User: The target is NAD(P)H dehydrogenase (quinone) from Actinomycetes: MGDEPENAHALWVLAHPRGDSLNATLRDVGVARLRADGWSVDVADLYVEGFDPILVDEGGDDVRAEQRRLLAADLVVLQFPLWWYGPPAMLKGWIDRVFERGFAYDVPDPATGRNRKYGDGGLAGRRALAVVTAGDRANSISPRGISGDVEDLFWPLLHGTFWYTGMEALAPQLITDVHGIDADGARRLAQELAERLGTVGTEAPIPYLPMTDEYYDHSIALHPHVAAGLAGGPAHRHREEGPCHAGPRRA

The starting nanobody, numbered sequentially like the target, is: ELQLVESGGGLVQAGGSLTVSCAASGRLFFRYILGWSRQAPGKERELVAVISHSGITTYADTVKGRFTISRDNAKNTLYLQMNSLKPEDTAMYYCAAKRRGSTRFDYWGQGTQVTVSG

Computed backbone of the complex, before any changes:
């Protein structure tokens, strides 16, 4: 019988305005599932805490407090509504201010002196999950949907933010058609999230390529032989042996 | 507590190939830097390959170009593919892990024997 090796810790960042019962249910059930599985969970409710999202200077005590929360975490969950195809200003500002130079990025490798990026960085050794609610119909966020495929839509967050700073990016938990969801629907969606969280530590992440000379040239573009014939997001992922993993994940 | 169990060792002819594996317990495999060390009889333990959380690799000069370390975080498994084996590669091969920020490997398997004849 293998015992849990060490305390698992999650940082749950909620960026929803007050009064949304679906998002409160998702948070409460998700956090409870993690705790039932032996995770300690730190909940950062950015609106309730009044986090200041406007970057004007290097951060002070508020930024340092958030950085300590991040450093303690093995799992980072960002829960937010999809506004204008991105996170709310509150969450984007939290990233802007908290992911500082020398903390999240521009962190040099002691052996080489080069800055660690894309698969490495200040947040290396963590994984991140976005839990996103959207009013859009499920099919509108799809390979042929007007809003584009889910990975394209979230490329700046999953690759440009999570992977850039060294975190493994998990496929987003995208919850669509959220207007008109009743209490039964909210409970069902929360149970789906909870079931997913039950395997969050062993789930396969999006297999992004690390920024190394094996994959990228001196201009930080893929070598011609890497993912030949592919472009965009798919070109920046490992092609694993065995079953094809190219199929989209749908909410 | 993280537990590491190696397998796949055995007898192989010089010039041959062999893959050893390390199975890890637990759900926090992704947070560890992993490595392979080896110890031949009468010699000090040698770190031969290291792989970061995200798959970035480093190799000892003695094995570079011949050995490939890889990890599968979904299966909690670390691999070492050894090609063009030489008699001097004969050793007990140990799987190892360390937390981010640690200066040394704190978790070790029991080892698997690789013997290269010939």
């Amino acid at each position: 019988m293998g015992d849990e090796p060490e305390n698992a810790h999650a940082l749950w960042v909620l960026a929803h305005p007050r009064g949304d019962s679906l998002n409160a249910t998702l948070r409460d059930v998700g956090v409870a599932r993690l705790r039932a599985d032996g995770w300690s969970v730190d909940v950062a409710d950015l609106y309730v805490e009044g986090f200041d999202p406007i970057l004007v200077d290097e951060g002070g005590d508020d930024v340092r407090a958030e950085q300590r929360r991040l450093l303690a975490a093995d799992l980072v969950v960002l829960q937010f509504p999809l506004w204008w195809y991105g996170p709310p200003a509150m969450l984007k500002g939290w990233i802007d201010r908290v992911f500082e130079r020398g903390f999240a990025y521009d962190v040099p490798d002691p052996a080489t002196g080069r800055n660690r990026k894309y698969g490495d960085g200040g947040l290396a050794g963590r994984r991140a999950l976005a839990v996103v609610t959207a009013g859009d119909r499920a099919n509108s966020i799809s390979p042929r949907g007007i809003s584009g495929d889910v990975e394209d839509l979230f490329w700046p967050l999953l690759h440009g933010t999570f992977w850039y700073t060294g975190m493994e990016a998990l496929a987003p938990q995208l919850i669509t058609d959220v207007h008109g969801i009743d209490a039964d629907g909210a409970r069902r969606l929360a149970q789906e999230l909870a079931e997913r969280l039950g395997t969050v530590g062993t789930e396969a992440p999006i297999p992004y390529l690390p920024m190394t000379d094996e994959y990228y040239d001196h201009s930080i573009a893929l070598h011609p032989h890497v993912a030949a014939g592919l472009a965009g997001g798919p070109a920046h992922r490992h092609r694993e042996e065995g079953p094809c993993h190219a199929g989209p994940r749908r909410a | 507590e993280l537990q590491l169990v190696e397998s796949g060792g055995g007898l192989v002819q010089a010039g041959g190939s062999l893959t050893v594996s390390c199975a890890a317990s637990g759900r926090l495999f992704f947070r560890y830097i992993l490595g392979w060390s080896r110890q031949a009889p009468g010699k000090e333990r040698e770190l031969v390959a290291v792989i970061s959380h995200s798959g970035i690799t480093t190799y000892a000069d003695t094995v570079k170009g011949r050995f490939t370390i890889s990890r599968d975080n979904a299966k909690n498994t670390l691999y070492l593919q050894m090609n063009s084996l030489k008699p001097e590669d004969t050793a007990m091969y140990y799987c190892a892990a360390k937390r981010r920020g640690s200066t040394r490997f704190d978790y070790w398997g029991q080892g698997t024997q690789v013997t290269v004849s010939g």

Advisor: All structures and outcomes here are computed predictions, with no experimental test behind them.

User: In the binder's CDR2, S54 hydrogen-bonds to the backbone of target G119 and rests against G119 and W163. Would S54F be a step backward?

Advisor: Yes, predicted binding worsens greatly, and the mutant has no reliable pose. A phenyl ring is probably too large for the space beside target G119. The starting design remains the incumbent.

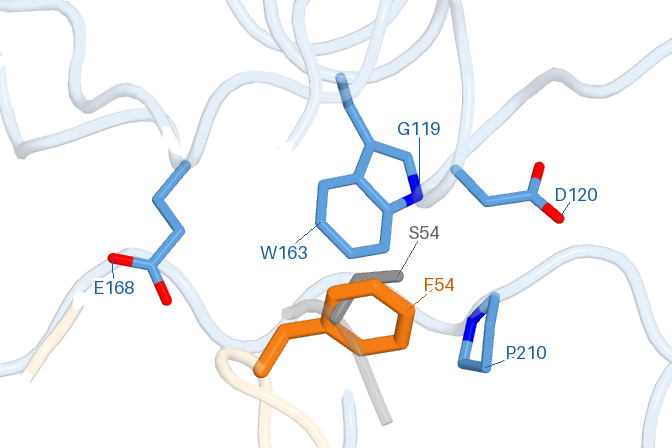
S54F near target G119, D120 and W163, with the old side chain gray, the new one orange and target residues blue. Each close-up shows one of several predicted models, with close polar atoms joined by dashes; the text follows the consensus of the predictions, so the two can differ.

User: CDR1's R27 hydrogen-bonds to the backbone of target D37. Does R27G give better affinity than the incumbent has?

Advisor: No, predicted affinity is about equal. Glycine makes no lasting contact with the target, which suggests that the arginine's hydrogen bond contributes little. The incumbent keeps R27.

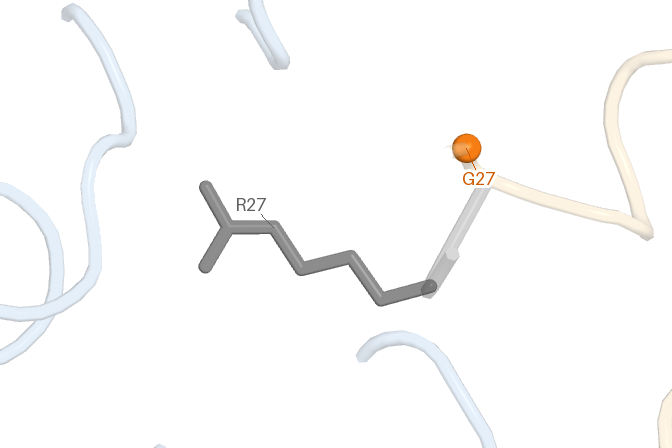
R27G, with the old binder overlaid on the new pose and no target residue near enough to draw.

User: Binder Y32, also in CDR1, only grazes target E6. Tighter or looser binding after Y32R?

Advisor: Much looser in the prediction, with no dependable placement on the target. So faint a contact does not explain the loss, though tyrosine may help shape the binder's own loops. Y32 stays.

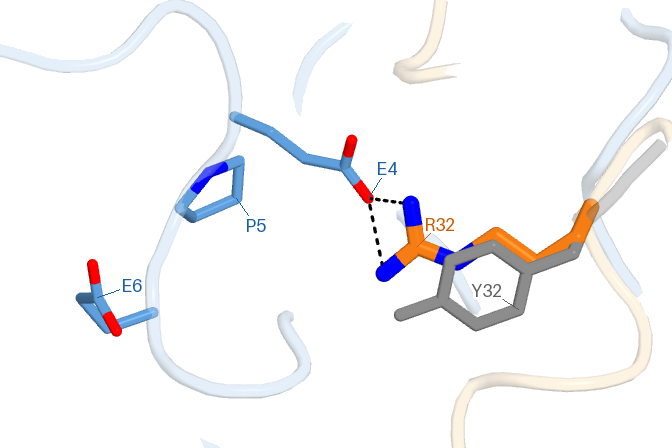
Y32R beside target E4, P5 and E6.

User: Back at binder S54, which touches target G119 and W163, is the S54G version a better binder than the incumbent?

Advisor: Yes, it is predicted to bind better. G54 gives up the contact with target W163 and forms a backbone-to-backbone hydrogen bond with G119. Having no side chain probably lets CDR2 fit this target loop more closely. S54G is carried forward.

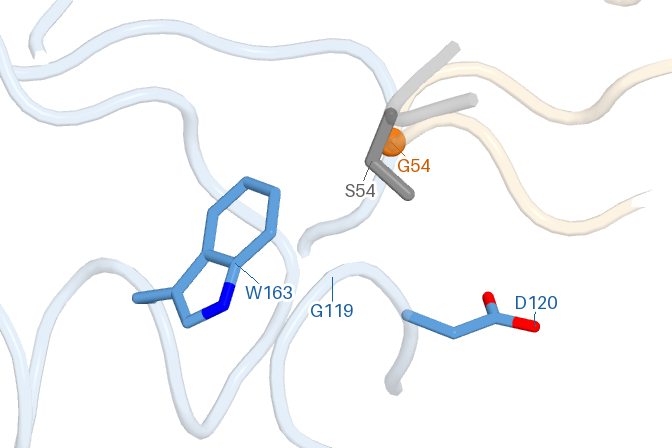
S54G with target G119, D120 and W163.

User: Binder G54 now has that backbone bond. CDR3's R100 forms a salt bridge with target D74, hydrogen-bonds to the G125 backbone, and lies against G125 and the likewise positive R126. Is G54S/R100A harmful or helpful to the complex?

Advisor: Very harmful, as modelled. S54 resumes its earlier contacts, while A100 touches only target A124. The pose shifts, separating binder F30 from target G125 and R126 and breaking the hydrogen bond from binder N73 to target E168. Losing the salt bridge plausibly adds to the cost of restoring serine, but this mutant cannot apportion the damage. Neither substitution is kept.

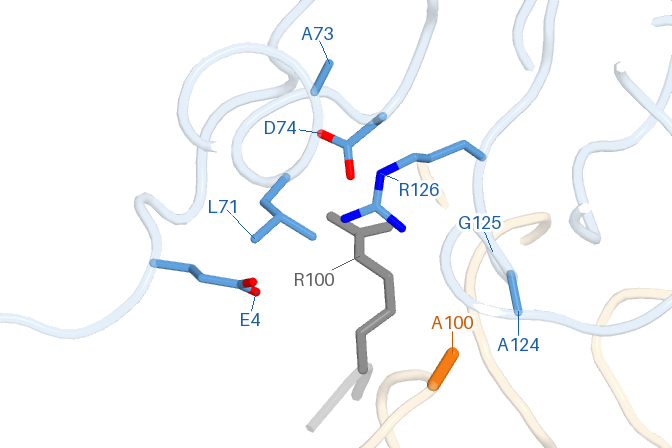
R100A among target D74, A124, G125 and R126.

User: In CDR3, R99 just brushes target D3, and R104 has no stable target contact. Would R99G/R104E be a step backward?

Advisor: No, a predicted step forward. G99 only skims target E4, and E104 has no steady partner on the target, so the contacts do not explain the gain. Loop flexibility or overall charge may matter, but neither substitution can be credited alone. Both join S54G in the incumbent.

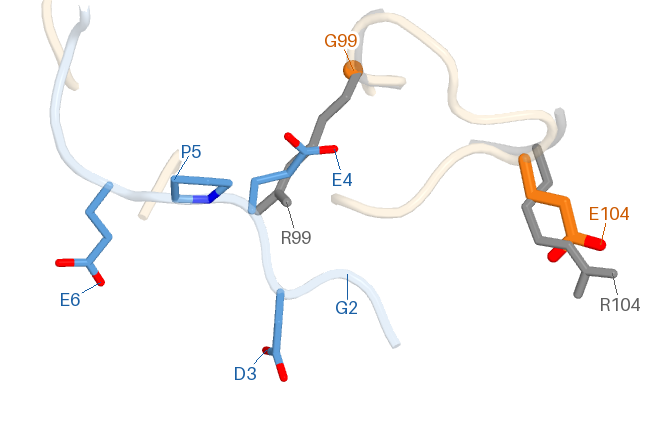
R99G/R104E with the target stretch from G2 to E6.

User: CDR1's R31 makes a salt bridge with target D74 and a hydrogen bond to the P5 backbone. Does R31T improve on the incumbent's affinity?

Advisor: No, computed affinity is far poorer. T31 still touches target D74, but the polar links vanish and the binder shifts. Threonine, short and neutral, presumably cannot replace a long positive side chain next to this carboxylate. R31 is retained.

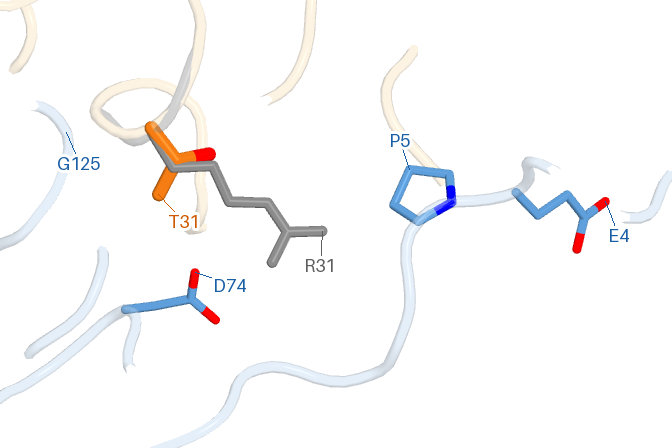
R31T near target E4, P5, D74 and G125.

User: CDR1's F30 nestles among target D74, G125, R126, R127 and G201. Tighter or looser after F30M?

Advisor: Far looser, by prediction. M30 keeps target G125, R126 and R127 and reaches E168, but loses D74 and G201. The pose changes, and despite new contacts elsewhere, binder R100 stops resting on target G125 and R126. A flexible chain seems a poor substitute for a flat, rigid ring here, so F30 stays.

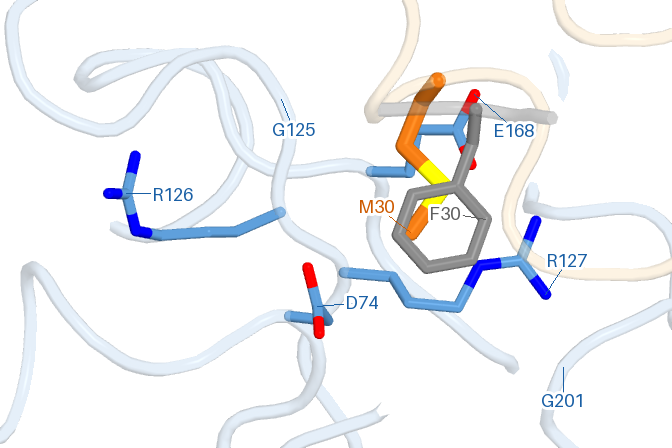
F30M amid target D74, G125, R126, R127, E168 and G201.

User: Nearby, binder L28 sits against target A8 and D74. Is the L28Q mutant a better binder than the incumbent?

Advisor: No, it is expected to be a much poorer one, and no trustworthy pose emerges. The likely problem is a polar amide where leucine offers a nonpolar surface to target A8. The incumbent is unchanged.

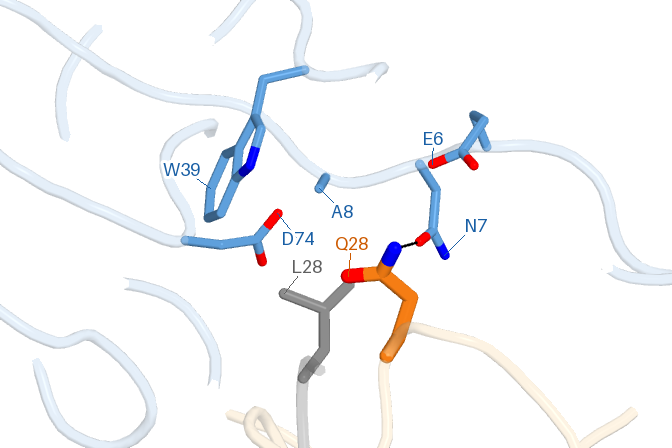
L28Q beside target A8, W39 and D74.

User: Take binder F30 again, with its ring against target D74, G125, R126, R127 and G201. Is F30S harmful or helpful?

Advisor: Severely harmful to predicted binding, leaving no convincing pose to read contacts from. Serine removes most of the side chain, and together with F30M this suggests that the site needs both the bulk and the shape of the ring. F30 remains.

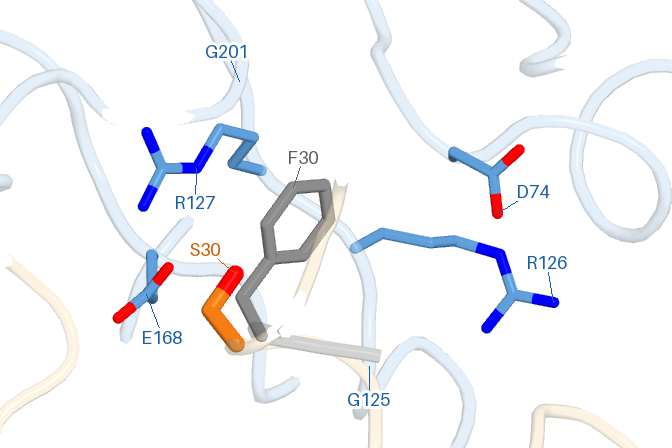
F30S laid onto the earlier design's pose, with target D74, G125, R126, R127 and G201.

User: CDR2's I56 leans on target D120. Would I56R set this binder back?

Advisor: No, modelled binding improves. R56 keeps that contact, forms a salt bridge with target D120, touches T212 and hydrogen-bonds to the M211 backbone. Binder S52 and the G54 backbone also gain hydrogen bonds to target D120. An acidic partner probably suits a positive hydrogen-bond donor better than a hydrocarbon. I56R enters the incumbent.

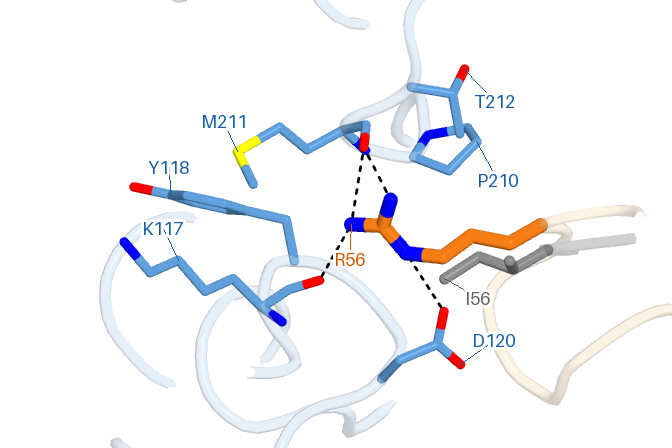
I56R with target D120, P210, M211 and T212.

User: The backbone of binder G54 now bonds to both target G119 and D120. Does G54Y give better affinity than the incumbent has?

Advisor: No, much poorer predicted affinity. Y54 presses against target G119 without those hydrogen bonds. The binder moves, and its S52, R56 and A74 lose touch with target D120, T212 and A204, respectively. As with phenylalanine, a large ring probably crowds a spot where the backbones need to meet. G54 is kept.

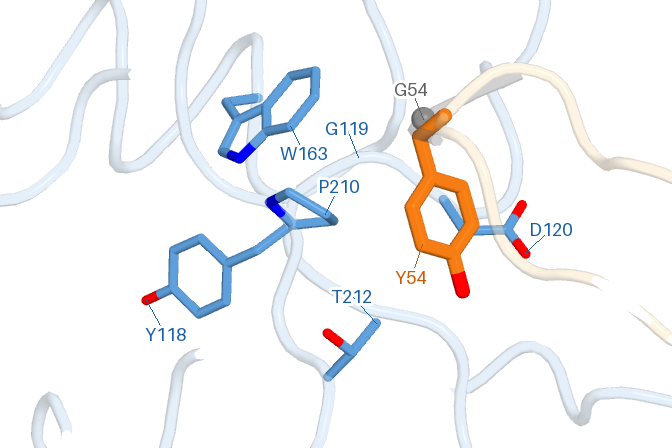
G54Y near target Y118, G119, D120 and W163.

User: Binder F30 occupies its site between target D74, G125, R126, R127 and G201, while binder S52 hydrogen-bonds to target D120. Tighter or looser after F30Y/S52Y?

Advisor: Looser, according to the prediction. Y30 preserves the ring's contacts, adds target E168 and hydrogen-bonds to the D74 backbone, whereas Y52 finds no steady partner. In the shifted pose, binder G54 loses its bond to target D120, and binder R56 leaves target T212 while gaining a salt bridge with D109. Disruption around D120 is a plausible cause, but neither substitution is tested alone. Both are dropped.

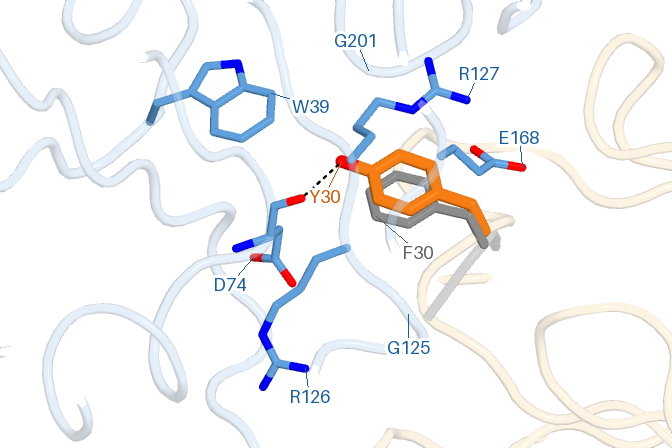
F30Y among target D74, G125, R126, R127, E168 and G201.

User: Binder R100 pairs with target D74 and bonds to the G125 backbone, but also lies against the positive R126. Is the R100S version a better binder than the incumbent?

Advisor: No, it is predicted to be far poorer, with no well-defined pose. The arginine's interactions apparently outweigh any repulsion from target R126, and serine lacks the reach and charge to replace them. This agrees with the mutant containing R100A. R100 stays.

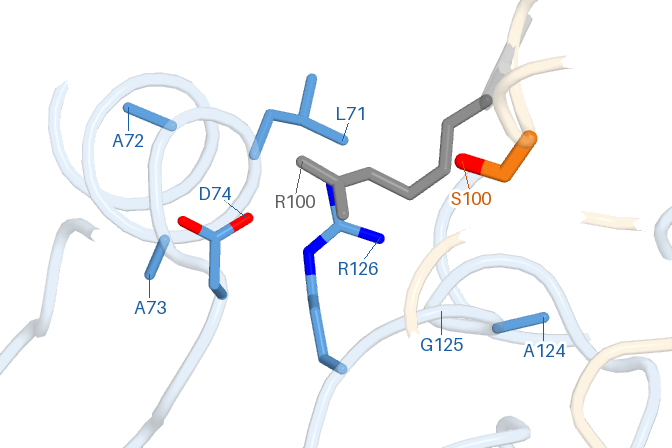
R100S with target D74, A124, G125 and R126.

User: Binder L28 contacts target E6, A8 and D74, and binder G54 bonds through its backbone to target G119 and D120. Is L28I/G54S harmful or helpful to the complex?

Advisor: Harmful, as computed. I28 holds on to target A8 and D74 but not E6. S54 touches target G119 and W163 and hydrogen-bonds to D120, yet lacks the backbone bond to G119. The earlier advantage of glycine over serine makes G54S a likely contributor, while the effect of L28I alone is unknown. The incumbent stands.

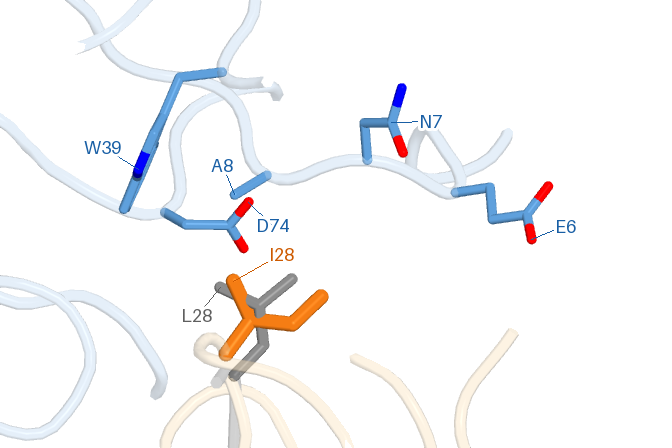
L28I beside target E6, A8, W39 and D74.

User: Which design comes out best overall?

Advisor: The S54G/I56R/R99G/R104E mutant, predicted to bind far better than the start and modelled with a confident interface: ELQLVESGGGLVQAGGSLTVSCAASGRLFFRYILGWSRQAPGKERELVAVISHGGRTTYADTVKGRFTISRDNAKNTLYLQMNSLKPEDTAMYYCAAKGRGSTEFDYWGQGTQVTVSG

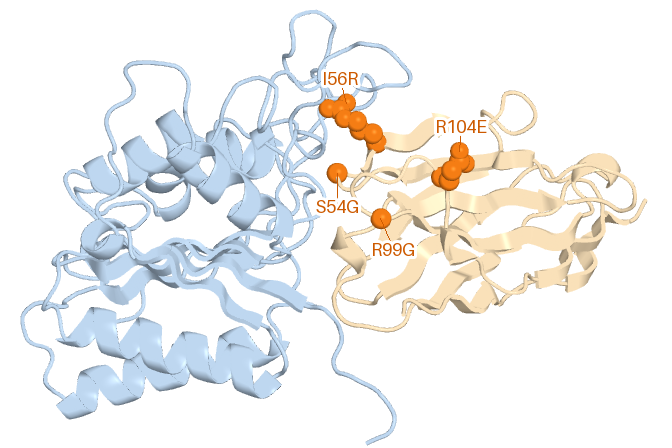
The whole final complex, with the target pale blue, the binder pale orange and side chains that differ from the start as orange spheres.

User: What does this target want from a binder?

Advisor: Around target D74 and G125 to R127, the predictions favor arginines at binder positions 31 and 100, both paired with D74, and a phenylalanine ring at 30. Beside them, they prefer nonpolar leucine at 28, against target A8.

At target G119 and D120, they favor a close-fitting CDR2, with glycine at 54 for backbone hydrogen bonds, arginine at 56 for the salt bridge, and probably a small hydrogen-bond donor such as serine at 52. They also favor keeping binder Y32 and taking R99G/R104E together, for reasons the contacts leave open, while R27 appears dispensable in the starting design.

The changes they argue against in the binder are bulk at 54, glutamine at 28, loss of the ring at 30, and short neutral side chains at 31 or 100.